# Building a nanobody against a helix and a strand edge of a stress response protein-like protein

The target is a stress response protein-like protein, and the sequence shown may be only one domain of it. The nanobody covers a patch made of one helix, the exposed edge of a neighbouring strand, and the loops beside them. Every structure and every outcome below is computed by a predictive model; nothing has been measured at the bench.

Target sequence: MKVLLGIGGSDDSIRALEKTVERAANAGDDLTVAIVDNPAVERSHEDIESKVEEVLDERGVDAAVRHLDGDPGSALVDLAENEGFEQLVLGGGETSPMGKIQIGNIAEFVLLNSHVTVTLVR

Starting nanobody: QVQLAETGGGLVQPGGARTLSCAASESVLSFGAVGWYRQAPGKPRELVAEIFPGGGKAYGDSLKGRFTISRDNAANTVNLQMNNLAPEDTALYYCNAGLRTGGAAESYWGQGTQVTVSS

Numbering simply runs along each chain as shown, so it is not a standard antibody scheme.

In the starting model, CDR2 does most of the work. The binder's Lys57 and Tyr59 pair backbone to backbone with the target's Asp69 and His67 on the strand. Phe52 lies against Asp78, Leu79 and Asn82 on the helix. Glu50 forms a salt bridge with the target's Arg66, though the target's acidic Glu83 is also close, and framework Leu47 covers Arg66 too. From CDR3, the Arg100 side chain hydrogen-bonds to the backbone of the target's Glu81 and rests against Asn82.

## 1. P53T with A58Y

This variant makes two CDR2 substitutions, P53T and A58Y, and ranks far lower than the starting design, which remains the current lead. In the lead, Pro53 only grazes the target's Asn82, and Ala58 makes slight contact with His67 and Leu68. With both changes in place, the model no longer settles on a trustworthy placement. Tyr is much larger than Ala, so crowding beside the strand is a plausible cause, but the pair was never split and Thr53 may share the blame.

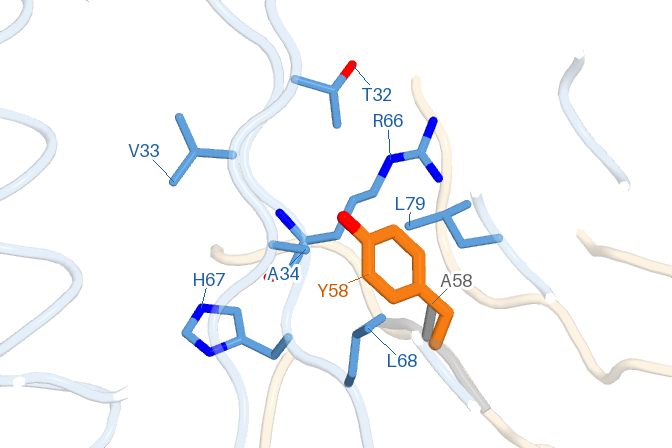
A58Y laid onto the earlier design's pose, with the target's Arg66, His67, Leu68 and Leu79 among the residues drawn; the old side chain is gray, the new one orange and the target blue. In every panel, a dashed line is a polar contact in that particular model; the description keeps to bonds found in a majority of the models.

## 2. A105R

Here the substitution is A105R in CDR3, and the variant ranks higher than the lead, so it becomes the current lead. Ala105 has no lasting contact with the target. Arg105 lies against the target's Asn82, and its side chain hydrogen-bonds to that residue's backbone. The likely reason is reach and polarity: a long, charged side chain can bond where a methyl group cannot.

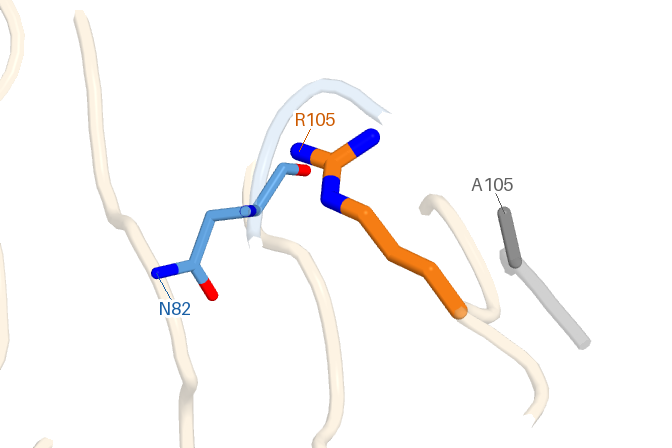
A105R in CDR3, shown with the target's Asn82.

## 3. F52N

The substitution is F52N, in the middle of CDR2. Predicted affinity is far lower, and the lead keeps Phe52. That ring covers the target's Asp78, Leu79 and Asn82 on the helix. With Asn there, the model finds no placement it can stand behind. Asn is smaller and polar, so it probably cannot replace the greasy contact Phe makes with Leu79.

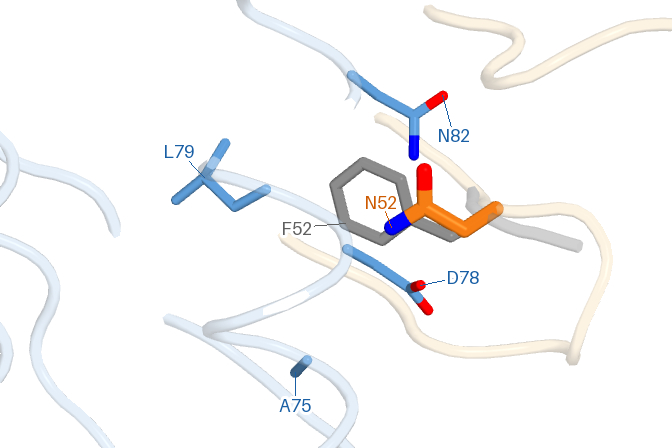
F52N laid onto the earlier design's pose, with the target's Ala75, Asp78, Leu79 and Asn82.

## 4. A33G

This variant carries A33G in CDR1 and is far superior by the score, so it is the new current lead, on top of A105R. Ala33 rests against the target's Asn82. Gly33 instead bonds to Asn82 through its own backbone, and the neighbouring binder residue Glu50 gains a hydrogen bond to the same Asn82. Removing even a methyl group may let the two chains sit closer here, a large predicted gain from a very small edit.

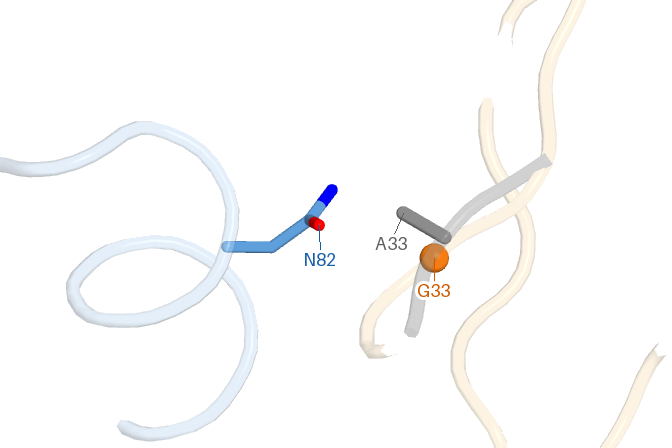
A33G in CDR1, shown with the target's Asn82.

## 5. G32Y

Next door in CDR1, the substitution is G32Y. The variant ranks far lower and the lead is unchanged. Gly32 touches the target's Asn82 only lightly, but Tyr32 finds no steady partner at all. The backbone bond from Gly33 to Asn82 disappears, while the binder's Lys64 picks up a contact with the target's His45. A bulky ring beside Gly33 probably disturbs the close approach that the backbone bond needs.

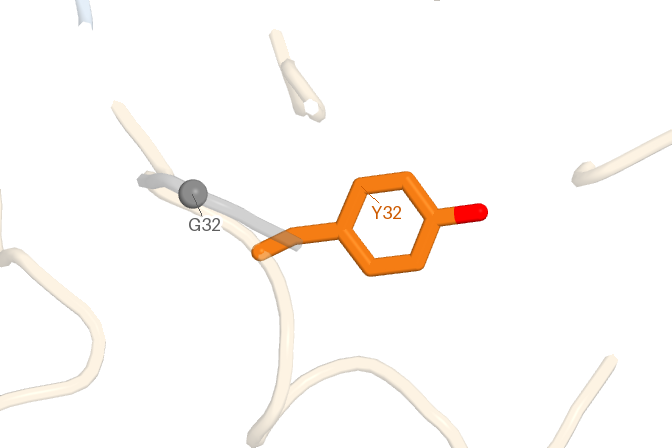
G32Y, with the old binder laid onto the new pose; no target residue is close enough to be drawn.

## 6. F52A

Position 52 in CDR2 is changed again, this time by F52A. By the score the variant is far inferior, so Phe52 stays in the lead. As before, the residue at stake is the one covering the target's Asp78, Leu79 and Asn82. Ala is apolar, unlike the Asn of variant 3, yet the model again offers no reliable pose. Being apolar is evidently not enough in the model; the side chain probably also needs size to cover the helix.

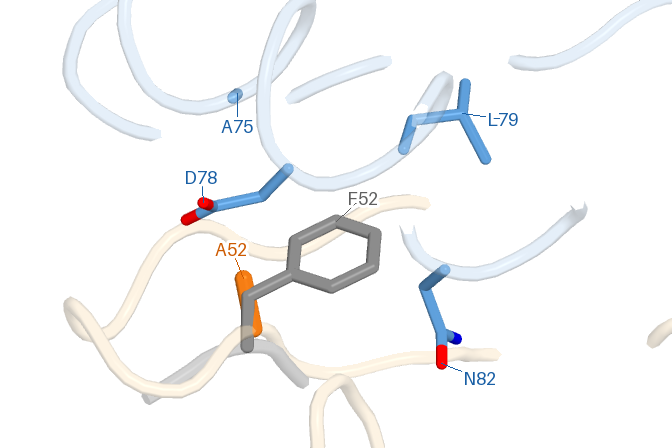
F52A laid onto the earlier design's pose, with the target's Ala75, Asp78, Leu79 and Asn82.

## 7. G32Q with K57Y

Two loops change together: G32Q in CDR1 and K57Y in CDR2. Predicted affinity is far lower than the lead's, and neither substitution is kept. Gly32 sits lightly by the target's Asn82, while Lys57 pairs backbone to backbone with Asp69 on the strand. The model loses confidence in the whole arrangement. Gln32, like Tyr32 before it, puts bulk where the lead has none, which may be part of the problem, but the effect of K57Y cannot be separated from it.

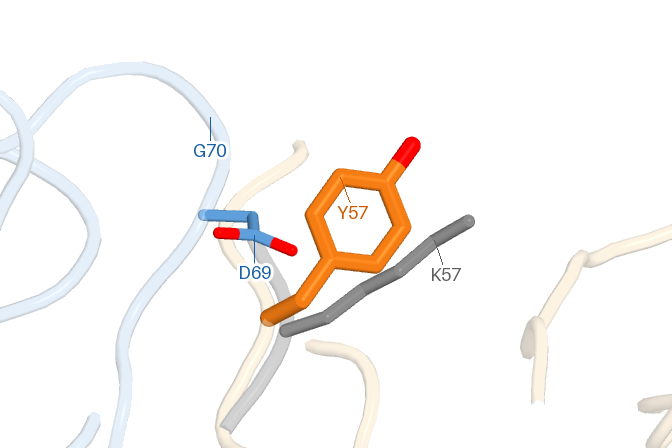
K57Y in CDR2, shown with the target's Asp69 and Gly70.

## 8. G54I

The substitution is G54I, at the tip of CDR2. The variant ranks far lower, and the lead goes on with Gly54. That glycine has only a light touch on the target's Asp78. Ile54 leaves the model without a dependable pose. The simplest inference is size: a branched side chain may not fit in the narrow space between this loop and the helix.

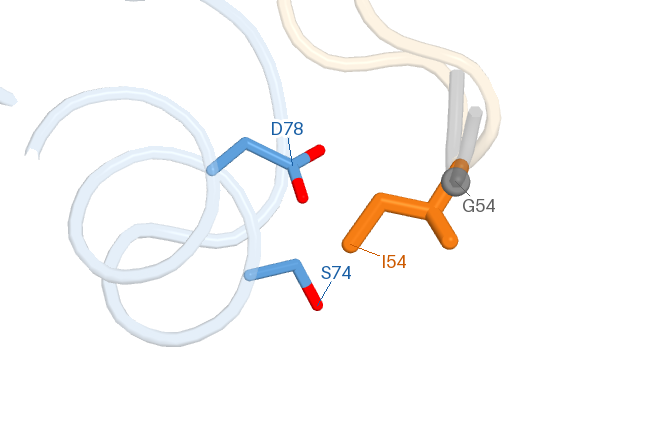
G54I in CDR2, shown with the target's Ser74 and Asp78.

## 9. G56K

Another CDR2 glycine is replaced, by G56K, and by the score the variant is far inferior to the lead, which stays as it was. Gly56 lies close to the target's Asp69 and Ala75, with little real contact. Lys might be expected to welcome a nearby acid such as Asp69, but the model reaches no convincing placement. The length of the Lys side chain probably costs more than its charge can repay.

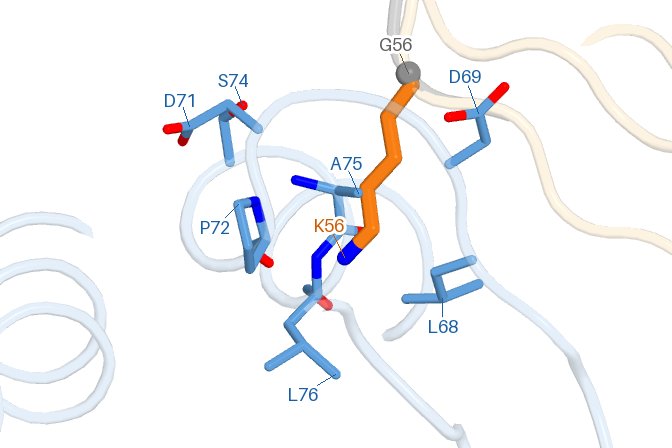
G56K laid onto the earlier design's pose, with the target's Asp69, Asp71, Ser74 and Ala75 among the residues drawn.

## 10. E50H with G98S

This variant joins E50H in CDR2 to G98S in CDR3. It ranks far lower, and the lead does not change. Glu50 matters on paper: it forms a salt bridge with the target's Arg66 and a hydrogen bond to Asn82, despite the nearby Glu83. Gly98 merely brushes Asn82. The new pair gives no pose the model trusts. Losing the negative charge opposite Arg66 is a reasonable suspect, though G98S was never tested alone.

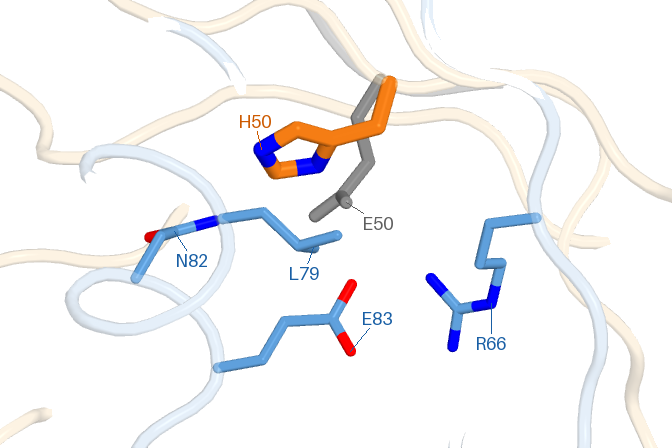
E50H laid onto the earlier design's pose, with the target's Arg66, Leu79, Asn82 and Glu83.

## 11. E50L with F52N

Two CDR2 substitutions, E50L and F52N, are made together. Predicted affinity is far lower, and the lead is retained. This time the binder moves to a different part of the target. Leu50 now lies against the target's Glu108, Leu111 and Leu112, while Asn52 contacts Leu111 and hydrogen-bonds to Ser114 and to the backbone of Ser114 and Val116. The new site has plenty of contacts, yet it scores poorly. Without the acid and the aromatic ring, little may be left to hold CDR2 at the original patch.

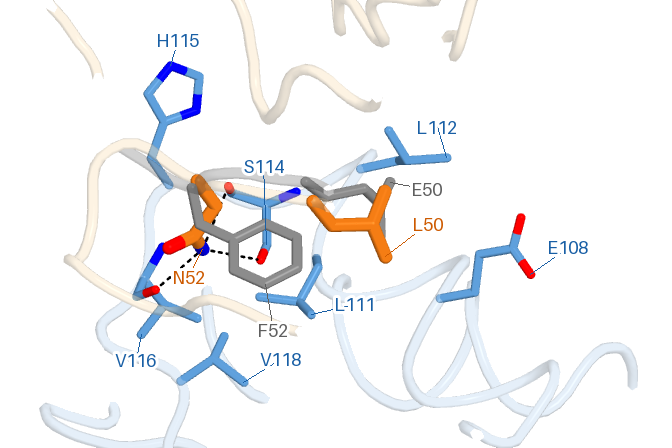
F52N and E50L, with the old binder laid onto the new pose and the target's Glu108, Leu111, Leu112, Ser114 and Val116 among the residues drawn.

## 12. Y59N

The substitution is Y59N, on the stretch of CDR2 that runs along the target's strand. The variant ranks lower than the lead, a plain loss but not a collapse, and Tyr59 stays. The backbone pairing with the target's His67 survives, and the Asn side chain even adds a hydrogen bond to the His67 backbone. The listed contacts therefore do not explain the drop. An extra hydrogen bond is no guarantee of a better prediction.

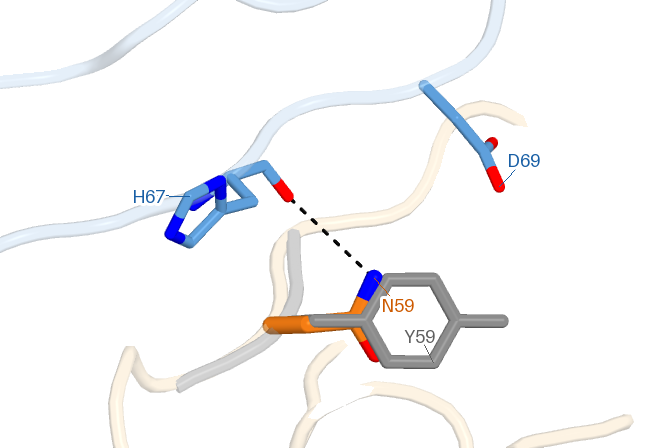
Y59N in CDR2, shown with the target's His67 and Asp69.

## 13. G54E

Gly54 in CDR2 is changed once more, now by G54E. The variant is far inferior by the score, and the lead keeps its glycine. The starting contact is the same faint one with the target's Asp78, and again no reliable pose emerges. Glu would bring a negative charge towards an acid, but uncharged Ile fared just as badly here, so added bulk is the explanation that fits both.

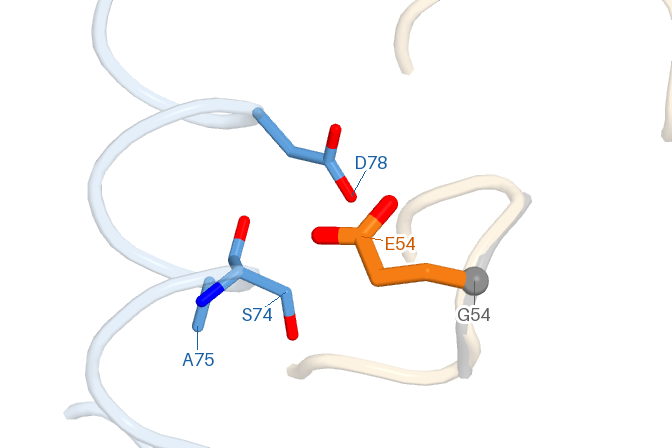
G54E laid onto the earlier design's pose, with the target's Ser74, Ala75 and Asp78.

## 14. E50I with F52L

E50I and F52L change the two main CDR2 side chains at once. The variant ranks far lower, leaving the lead in place. Glu50 gives up its salt bridge with the target's Arg66 and its bond to Asn82; Phe52 gives up its cover over Asp78, Leu79 and Asn82. The model has no confidence in what replaces them. Ile cannot offer a charge to Arg66, which may be enough to explain the loss, so whether Leu52 alone would serve remains open.

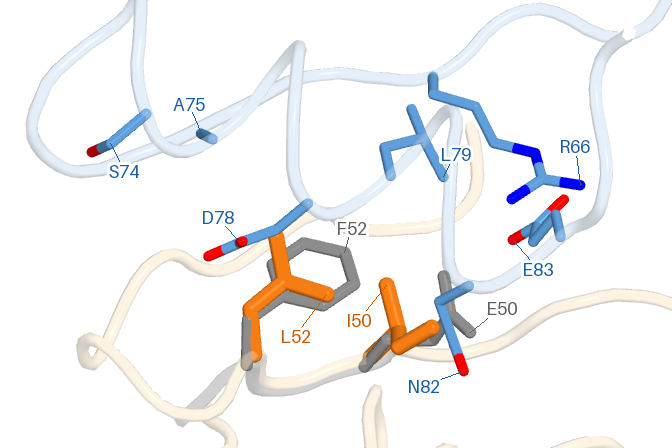
F52L and E50I laid onto the earlier design's pose, with the target's Arg66, Asp78, Leu79, Asn82 and Glu83 among the residues drawn.

## 15. G33N with F52W

This variant combines G33N in CDR1 with F52W in CDR2. Predicted affinity falls far below the lead's, and both original residues stay. Gly33 supplies the backbone bond to the target's Asn82, and Phe52 covers the helix beside it. No dependable pose results. Asn33 puts a side chain back where removing one had helped, a likely handicap; Trp52 keeps an aromatic group but is larger, and its own effect is hidden.

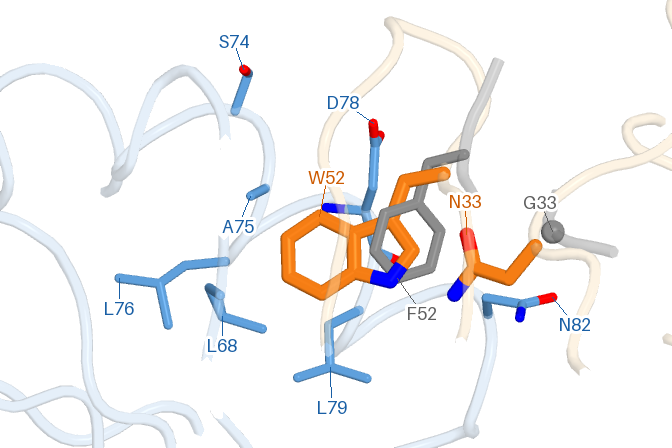
F52W and G33N laid onto the earlier design's pose, with the target's Ala75, Asp78, Leu79 and Asn82 among the residues drawn.

## 16. G56S with G98V

The substitutions are G56S in CDR2 and G98V in CDR3. The variant ranks higher than the lead and replaces it. Gly56 and Gly98 each touch the target only lightly. Ser56 now rests against the target's Ala75, and Val98 against Asn82. Both side chains are small enough to add contact without much bulk, which may be why they are accepted. The two were made together, so the gain cannot be assigned to either.

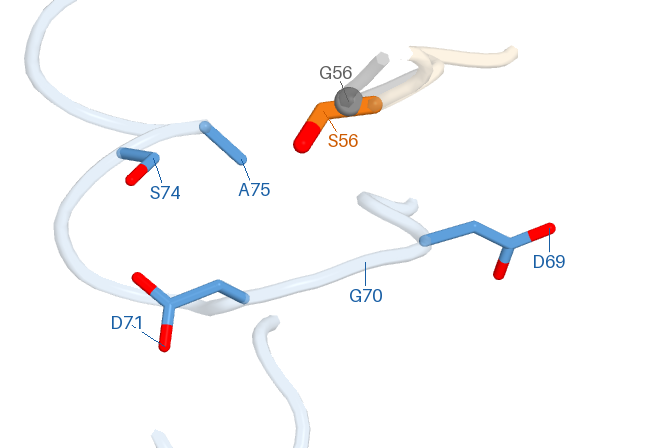
G56S in CDR2, shown with the target's Asp69, Gly70, Asp71, Ser74 and Ala75.

## The overall best design

The best design overall is this latest lead, which carries A33G, G56S, G98V and A105R. It ranks far higher than the starting nanobody, and its modelled interface is a confident one.

Final nanobody: QVQLAETGGGLVQPGGARTLSCAASESVLSFGGVGWYRQAPGKPRELVAEIFPGGSKAYGDSLKGRFTISRDNAANTVNLQMNNLAPEDTALYYCNAVLRTGGARESYWGQGTQVTVSS

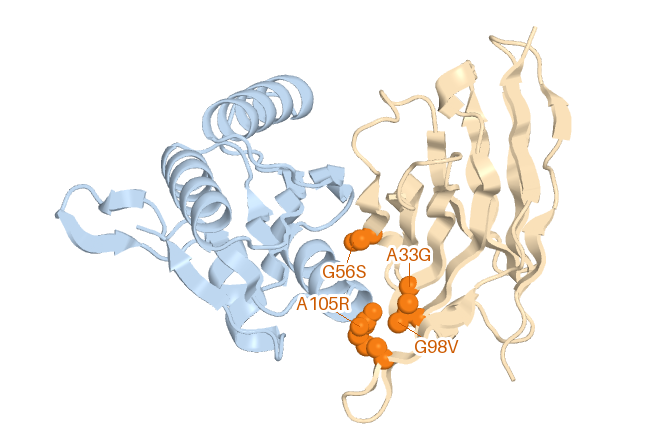
The whole final complex, with the target in pale blue, the binder in pale orange and the side chains that differ from the start as orange spheres.

## What this target wants from a binder

The predictions favor a binder that lays CDR2 along the target's strand and closes over the helix around Asn82. In the final model, the binder's Lys57, Tyr59 and Asp61 pair through their backbones with the target's Asp69, His67 and Val65. Keep Tyr59, since Asn was predicted to be worse even with the pairing intact.

Position 52 wants a large apolar side chain, and Phe is the best seen. Asn and Ala fail alone, while Leu and Trp were tried only alongside other changes. Position 50 appears to want an acid: His, Leu and Ile all did badly, though always with a partner substitution. In the final model Glu50 bonds to Asn82, and the salt bridge to Arg66 is no longer seen.

Position 33 favors Gly, whose backbone reaches Asn82. Avoid bulk at 32 and 54, where every larger residue tried did badly, with Gln32 tested only in a pair. At 56, Lys is too much but Ser is accepted, and Val suits 98; those two gains remain tied together.

In CDR3, long basic side chains suit the acidic end of the helix. Arg105 bonds to the Asn82 backbone and lies against Glu83 and Gly84, while Arg100, never varied, forms a salt bridge with Glu81 in the final model.